The target is a phage tail assembly protein.

Target sequence: MGGEAFSCFSGGITSAIKKDKKERKMKEKIIKLENGEELKMREPNVRVLKNATNKSEKEMEQTICMIAALTNKQESEIEDLNLKDFKALQDALKDFLVEAGVIA

Starting binder sequence: MDFITRASIQFMSFMLSRARREIDRDGDDPRDRRRLRKRFRDARDIYKEYLKDYPDAPELQRGLKMLEELLAMVN

Every structure here is computed, not measured, and so is every verdict on whether a mutation helps binding, hurts it or leaves it alone.

## Round 1: K38F

K38F, in the binder's second helix, is predicted to diminish binding sharply. Lys38 forms a salt bridge with the target's Glu34, which an uncharged phenylalanine cannot do. Losing that attraction may be the cause, but the variant's placement is too uncertain to tell. The starting design stays.

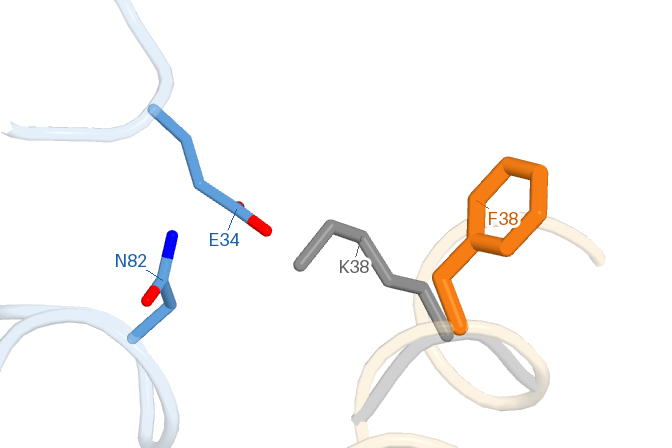
K38F near target Glu34 and Asn82, with the variant overlaid on the earlier pose, the old side chain in gray, the new one in orange and target residues in blue. In every panel, a dashed line is a polar contact in that particular model; some don't hold up in repeat predictions, and the text doesn't count them.

## Round 2: I4F

I4F, in the first helix, ranks higher and becomes the best design so far. Ile4 rests against the target's Gln90, Leu93, Lys94 and Leu97. Phe4 keeps those neighbors, reaches Ile103 as well and adds a backbone hydrogen bond to Gln90. The larger ring probably fills this mostly nonpolar patch better. Nearby, binder Phe3 trades target Leu97 and Ile103 for Gln62, and binder Gln10 gains hydrogen bonds to target Glu59.

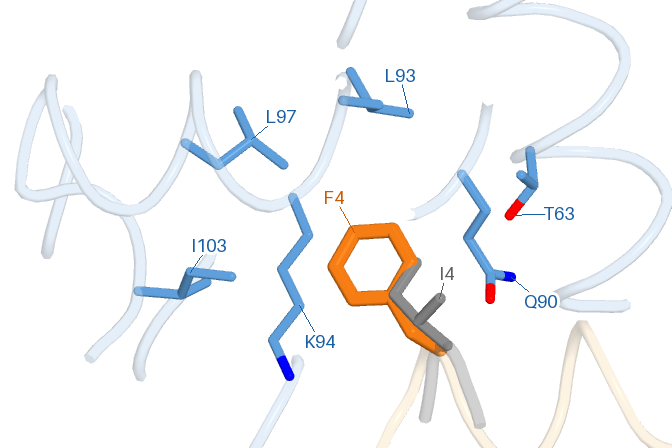
I4F among target Gln90, Leu93, Lys94, Leu97 and Ile103.

## Round 3: F11Y, M12F and Y50D

Combining F11Y and M12F in the first helix with Y50D in the second is predicted to diminish binding. Tyr11 keeps the old ring's contacts and adds hydrogen bonds to the target backbone at Ile78, Glu79 and Leu81. Phe12, like methionine, touches target Leu83. However, the short Asp50 hardly reaches target Lys87, where Tyr50 rested. Lost packing or the cost of burying a hydroxyl could outweigh the new bonds, but the effects cannot be separated.

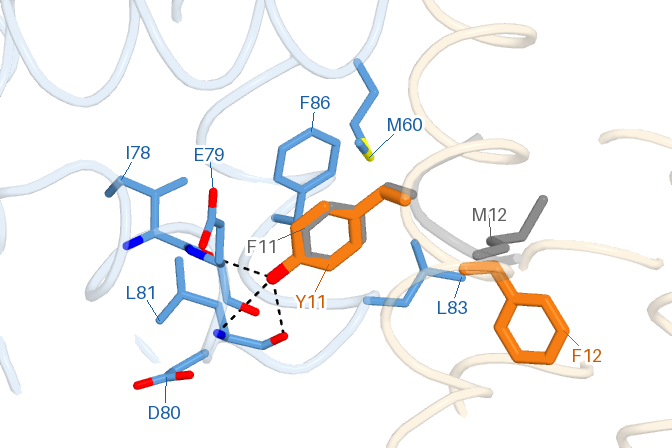
F11Y and M12F with target Met60, Ile78, Glu79, Leu81 and Leu83.

## Round 4: F11M

On its own, F11M ranks lower than the best design so far. Binder Phe11 nestles among the target's Met60, Ile64, Glu79, Leu83 and Phe86, and methionine keeps all but Ile64. Both side chains are hydrophobic, so the result suggests that this pocket prefers a broad, rigid ring to a flexible chain.

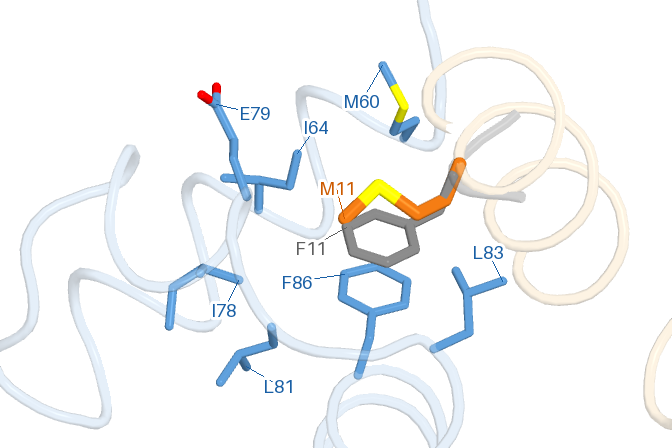
F11M surrounded by target Met60, Ile64, Glu79, Leu83 and Phe86.

## Round 5: S8G, F11L and R39K

Predicted binding holds about steady with S8G, F11L and R39K, and they are not kept. Gly8 gives up serine's hydrogen bond to target Gln90, Leu11 loses target Ile64 and Glu79, and Lys39 lets go of target Asn82. Meanwhile, binder Phe4 reaches target Thr63, and binder Glu49 forms a salt bridge with target Lys87. Gains and losses may roughly cancel.

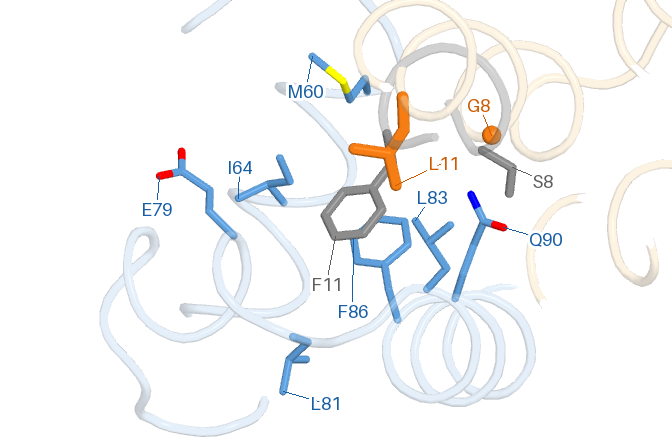
F11L and S8G with target Met60, Leu83, Phe86 and Gln90.

## Round 6: Q10K

With Q10K in the first helix, the design ranks far lower. Gln10 hydrogen-bonds to the target's Glu59 side chain and to the backbone of Glu59 and Met60. Lysine still touches Met60 but makes none of those bonds. A positive charge beside a glutamate looks attractive, yet this site seems to need glutamine's amide, which can both donate and accept hydrogen bonds.

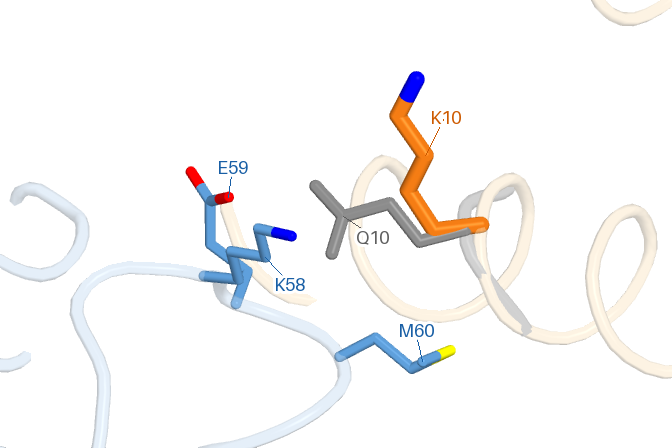
Q10K beside target Lys58, Glu59 and Met60.

## Round 7: F3A

F3A, near the start of the first helix, is predicted to diminish binding. The Phe3 ring lies across Glu59, Gln62 and Met66 on a target helix, whereas alanine only grazes Glu59. A methyl group is probably too small to cover that surface.

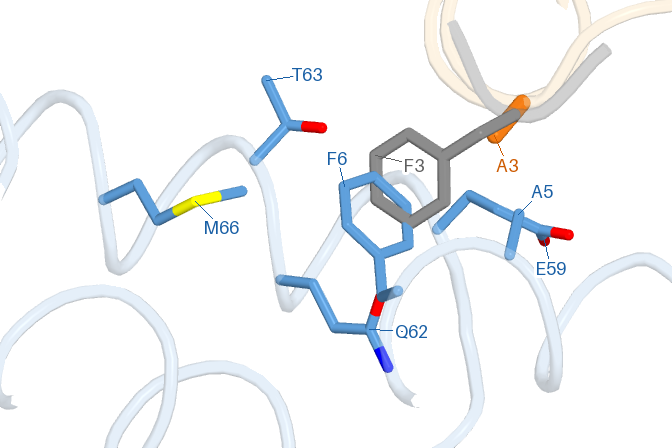
F3A facing target Glu59, Gln62, Thr63 and Met66.

## Round 8: S8R, F11P and I46V

Together, S8R, F11P and I46V rank far lower. Beforehand, Ser8 bonds to target Gln90, Phe11 fills its pocket, and Ile46 in the second helix leans on target Leu83 and Lys84. The variant cannot be placed reliably, so its contacts are unknown. Proline is a plausible culprit, since it removes the ring and tends to break helices, but the bulkier Arg8 or smaller Val46 could contribute.

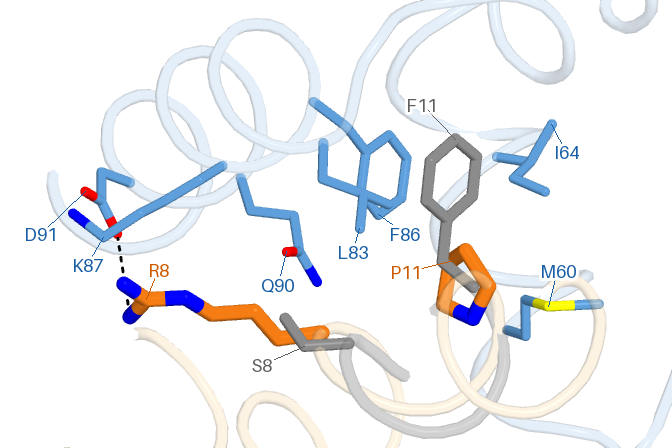
F11P and S8R with target Met60, Leu83, Phe86 and Gln90.

## Round 9: R39Y

The second-helix mutation R39Y is predicted to diminish binding greatly. Arginine and tyrosine both touch the target's Asn82, so the direct contact explains little. Elsewhere, binder Phe14 loses target Met60 and Glu79, and binder Arg18 loses its hydrogen bond to the Glu79 backbone. Removing a positive charge near this acidic stretch of the target may unsettle the neighboring contacts.

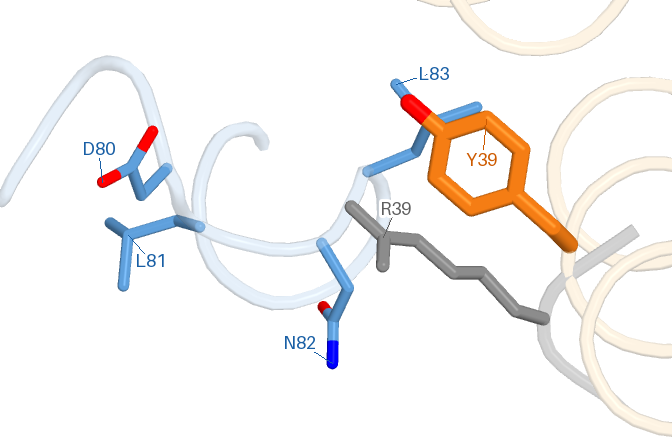
R39Y next to target Asp80, Leu81, Asn82 and Leu83.

## Round 10: S8G

Tried alone, S8G ranks about level with the best design so far and is not adopted. The first helix loses its hydrogen bond from Ser8 to target Gln90, and glycine merely brushes the target's Leu83, Phe86 and Gln90. That bond appears to be worth little, perhaps because water can satisfy the same polar groups.

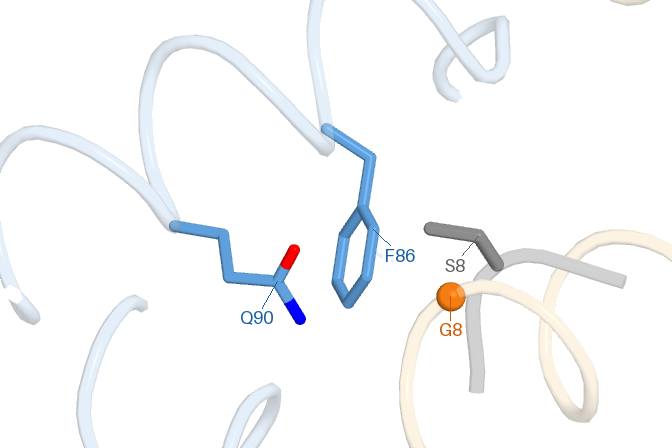
S8G near target Phe86 and Gln90.

## Round 11: F4L

F4L ranks far lower. Leucine keeps the backbone hydrogen bond to target Gln90 and still meets Lys94 and Ile103, but it no longer reaches the target's Leu93 and Leu97. Being hydrophobic is apparently not enough here. Phenylalanine outranks both leucine and isoleucine, probably because its ring spans the whole patch.

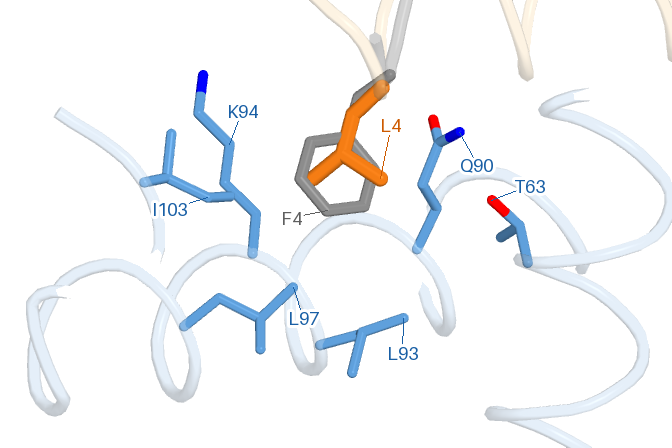
F4L among target Gln90, Leu93, Lys94, Leu97 and Ile103.

## Round 12: S8A

S8A is predicted to boost binding and is carried forward with Phe4. Like glycine, alanine forfeits the hydrogen bond to target Gln90 and makes only glancing contact with Leu83, Phe86 and Gln90, so the contacts do not explain the gain. Alanine favors a helix more than serine or glycine does, and it may steady this part of the binder.

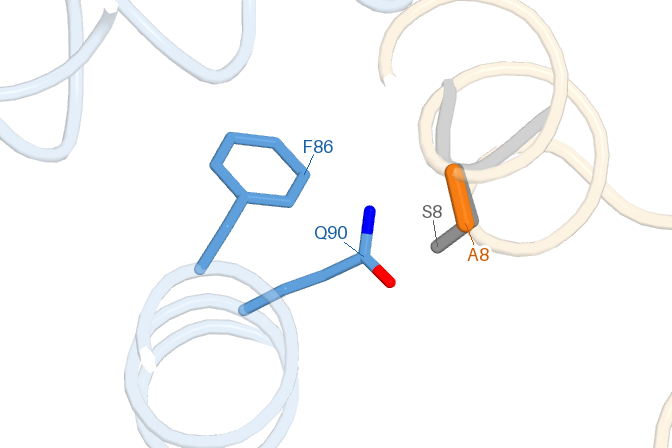
S8A beside target Phe86 and Gln90.

## Round 13: F14K

F14K, in the first helix, ranks higher and joins the best design so far. Phe14 lies against the target's Met60 and Glu79, while lysine only skims Glu79. Other contacts shift too: binder Phe11 reaches target Leu81 and binder Ile46 reaches target Lys87, though binder Arg18 loses its salt bridge to target Asp80. A positive charge may suit this acidic edge even without forming a salt bridge of its own.

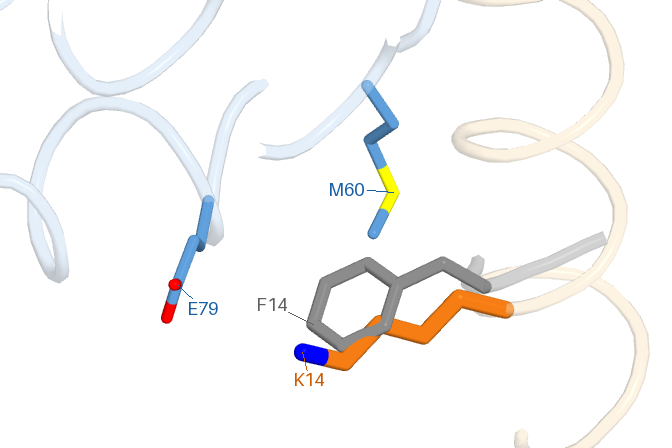
F14K with target Met60 and Glu79.

## Round 14: M15V, D32T and L67A

M15V, D32T and L67A, one in each helix, are together predicted to boost binding, and all are kept. Met15 touches target Asn82, whereas Val15 meets Leu83, a more natural partner for a nonpolar side chain. Positions 32 and 67 have no lasting contact with the target before or after. Binder Asp42 also gains a salt bridge to target Lys84, and binder Tyr50 a hydrogen bond to target Gln90. The helices may sit better overall, but no single mutation can take the credit.

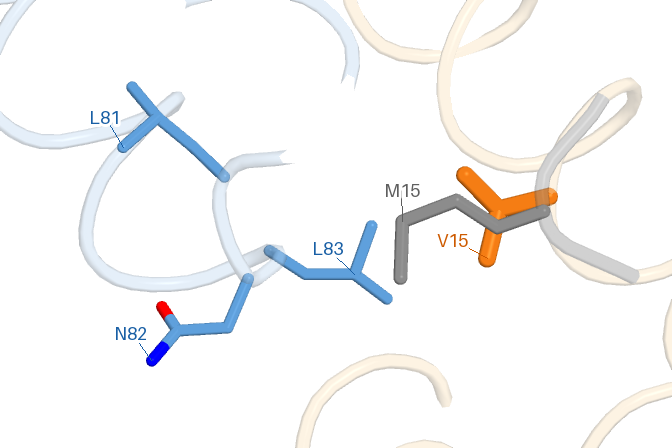
M15V alongside target Leu81, Asn82 and Leu83.

## Round 15: F11I, A43I and I46E

The variant carrying F11I, A43I and I46E ranks far lower. Phe11 and Ile46 both press against target Leu83, with Ala43 just within reach of it, and no dependable arrangement emerges once they are replaced. Removing a ring, adding bulk and introducing a charge around one leucine could spoil the hydrophobic fit, though each mutation's share is unknown.

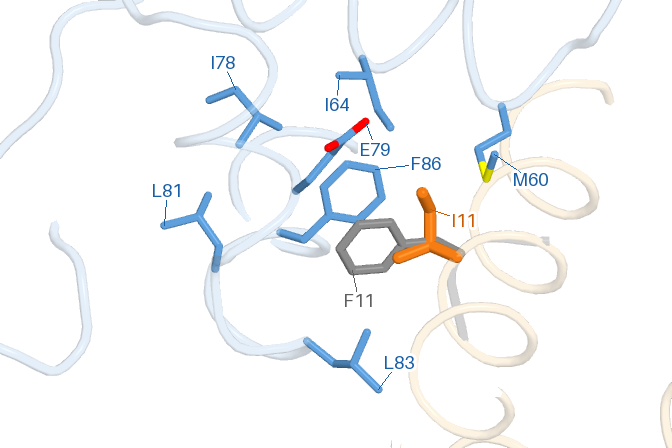
F11I with target Met60, Glu79, Leu83 and Phe86.

## Round 16: I46Y

I46Y is predicted to diminish binding. Tyrosine retains isoleucine's contacts with target Leu83 and Lys87 and adds Lys84. Its binder neighbors lose out, however: Asp42 drops its salt bridge to Lys84, and Tyr50 comes away from Lys87. The larger side chain seems to gain its contact by displacing more useful ones.

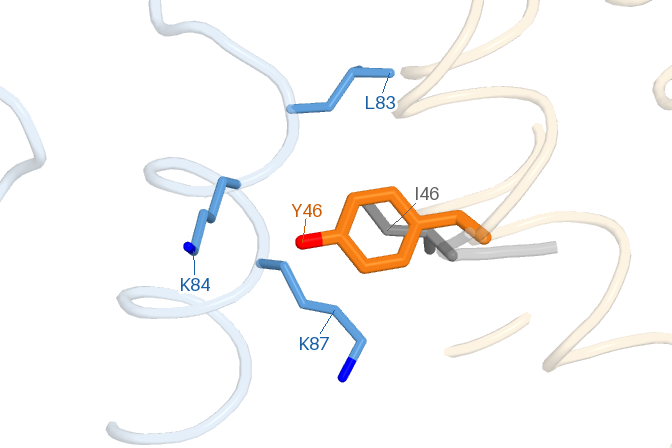
I46Y against target Leu83, Lys84 and Lys87.

## Round 17: K38Y, I46Y and Y50E

With K38Y, I46Y and Y50E along the second helix, the design ranks far lower. Tyr38 loses the salt bridge to target Glu34, and Tyr46 holds target Leu83 but not Lys87. Glu50 scarcely meets Lys87 despite their opposite charges, and it lacks tyrosine's hydrogen bond to target Gln90. Binder Phe4 also slips off target Leu93 and Leu97, suggesting that the combined disturbance spreads to the first helix.

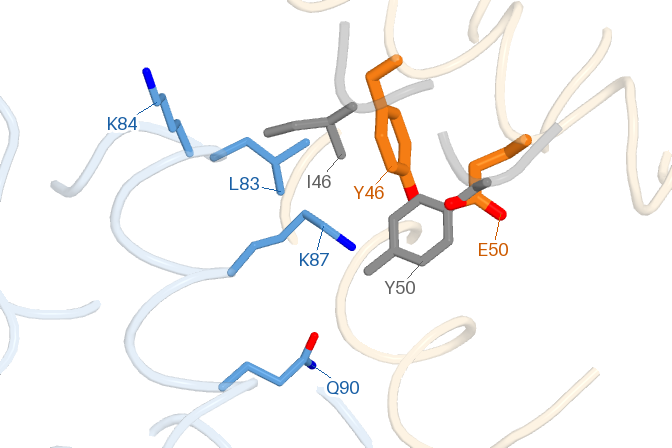
I46Y and Y50E with target Leu83, Lys84, Lys87 and Gln90.

## Round 18: R6K

R6K, in the first helix, leaves predicted binding essentially unchanged, so Arg6 stays. Lysine still lies against target Glu59 but does not reproduce arginine's salt bridge. A long, positive side chain in the vicinity may be all this spot needs.

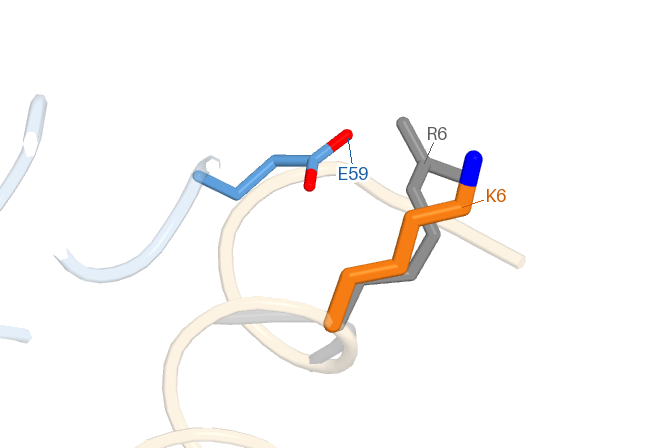
R6K beside target Glu59.

## The final design

The best design overall comes from round 14 and ranks far higher than the start. It carries I4F, S8A, F14K, M15V, D32T and L67A, and its interface is predicted with confidence.

Final binder sequence: MDFFTRAAIQFMSKVLSRARREIDRDGDDPRTRRRLRKRFRDARDIYKEYLKDYPDAPELQRGLKMAEELLAMVN

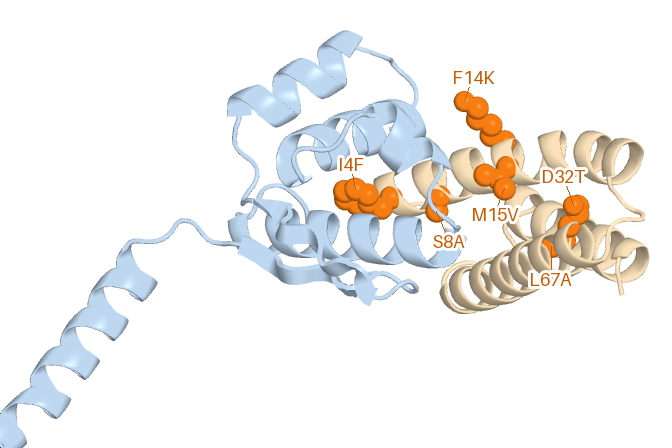
The whole final complex, with the target in pale blue, the binder in pale orange and side chains that differ from the start as orange spheres.

## What this target wants

The predictions favor a first helix anchored by aromatic rings: Phe3 over target Gln62 and Met66, Phe4 across target Leu93, Leu97 and Ile103, and Phe11 among target Met60, Leu83 and Phe86. Single mutations to smaller side chains rank lower at each, although Leu11 is tolerated in one combination. Glutamine is favored at binder position 10 for its hydrogen bonds to target Glu59 and Met60, along with alanine at 8 and lysine at 14. Either arginine or lysine serves at 6.

On the second helix, the predictions favor Lys38 opposite target Glu34, arginine over tyrosine at 39, and a compact, hydrophobic Ile46 against target Leu83. Binder Val15, Asp42 and Tyr50 add to the modelled interface, though none is tested alone. The changes to avoid are aromatic replacements at 38, 39 and 46, lysine at 10 and trimming the anchoring rings. Proline or isoleucine at 11 and acidic residues at 46 or 50 also look unfavorable, but that evidence comes only from combined mutations.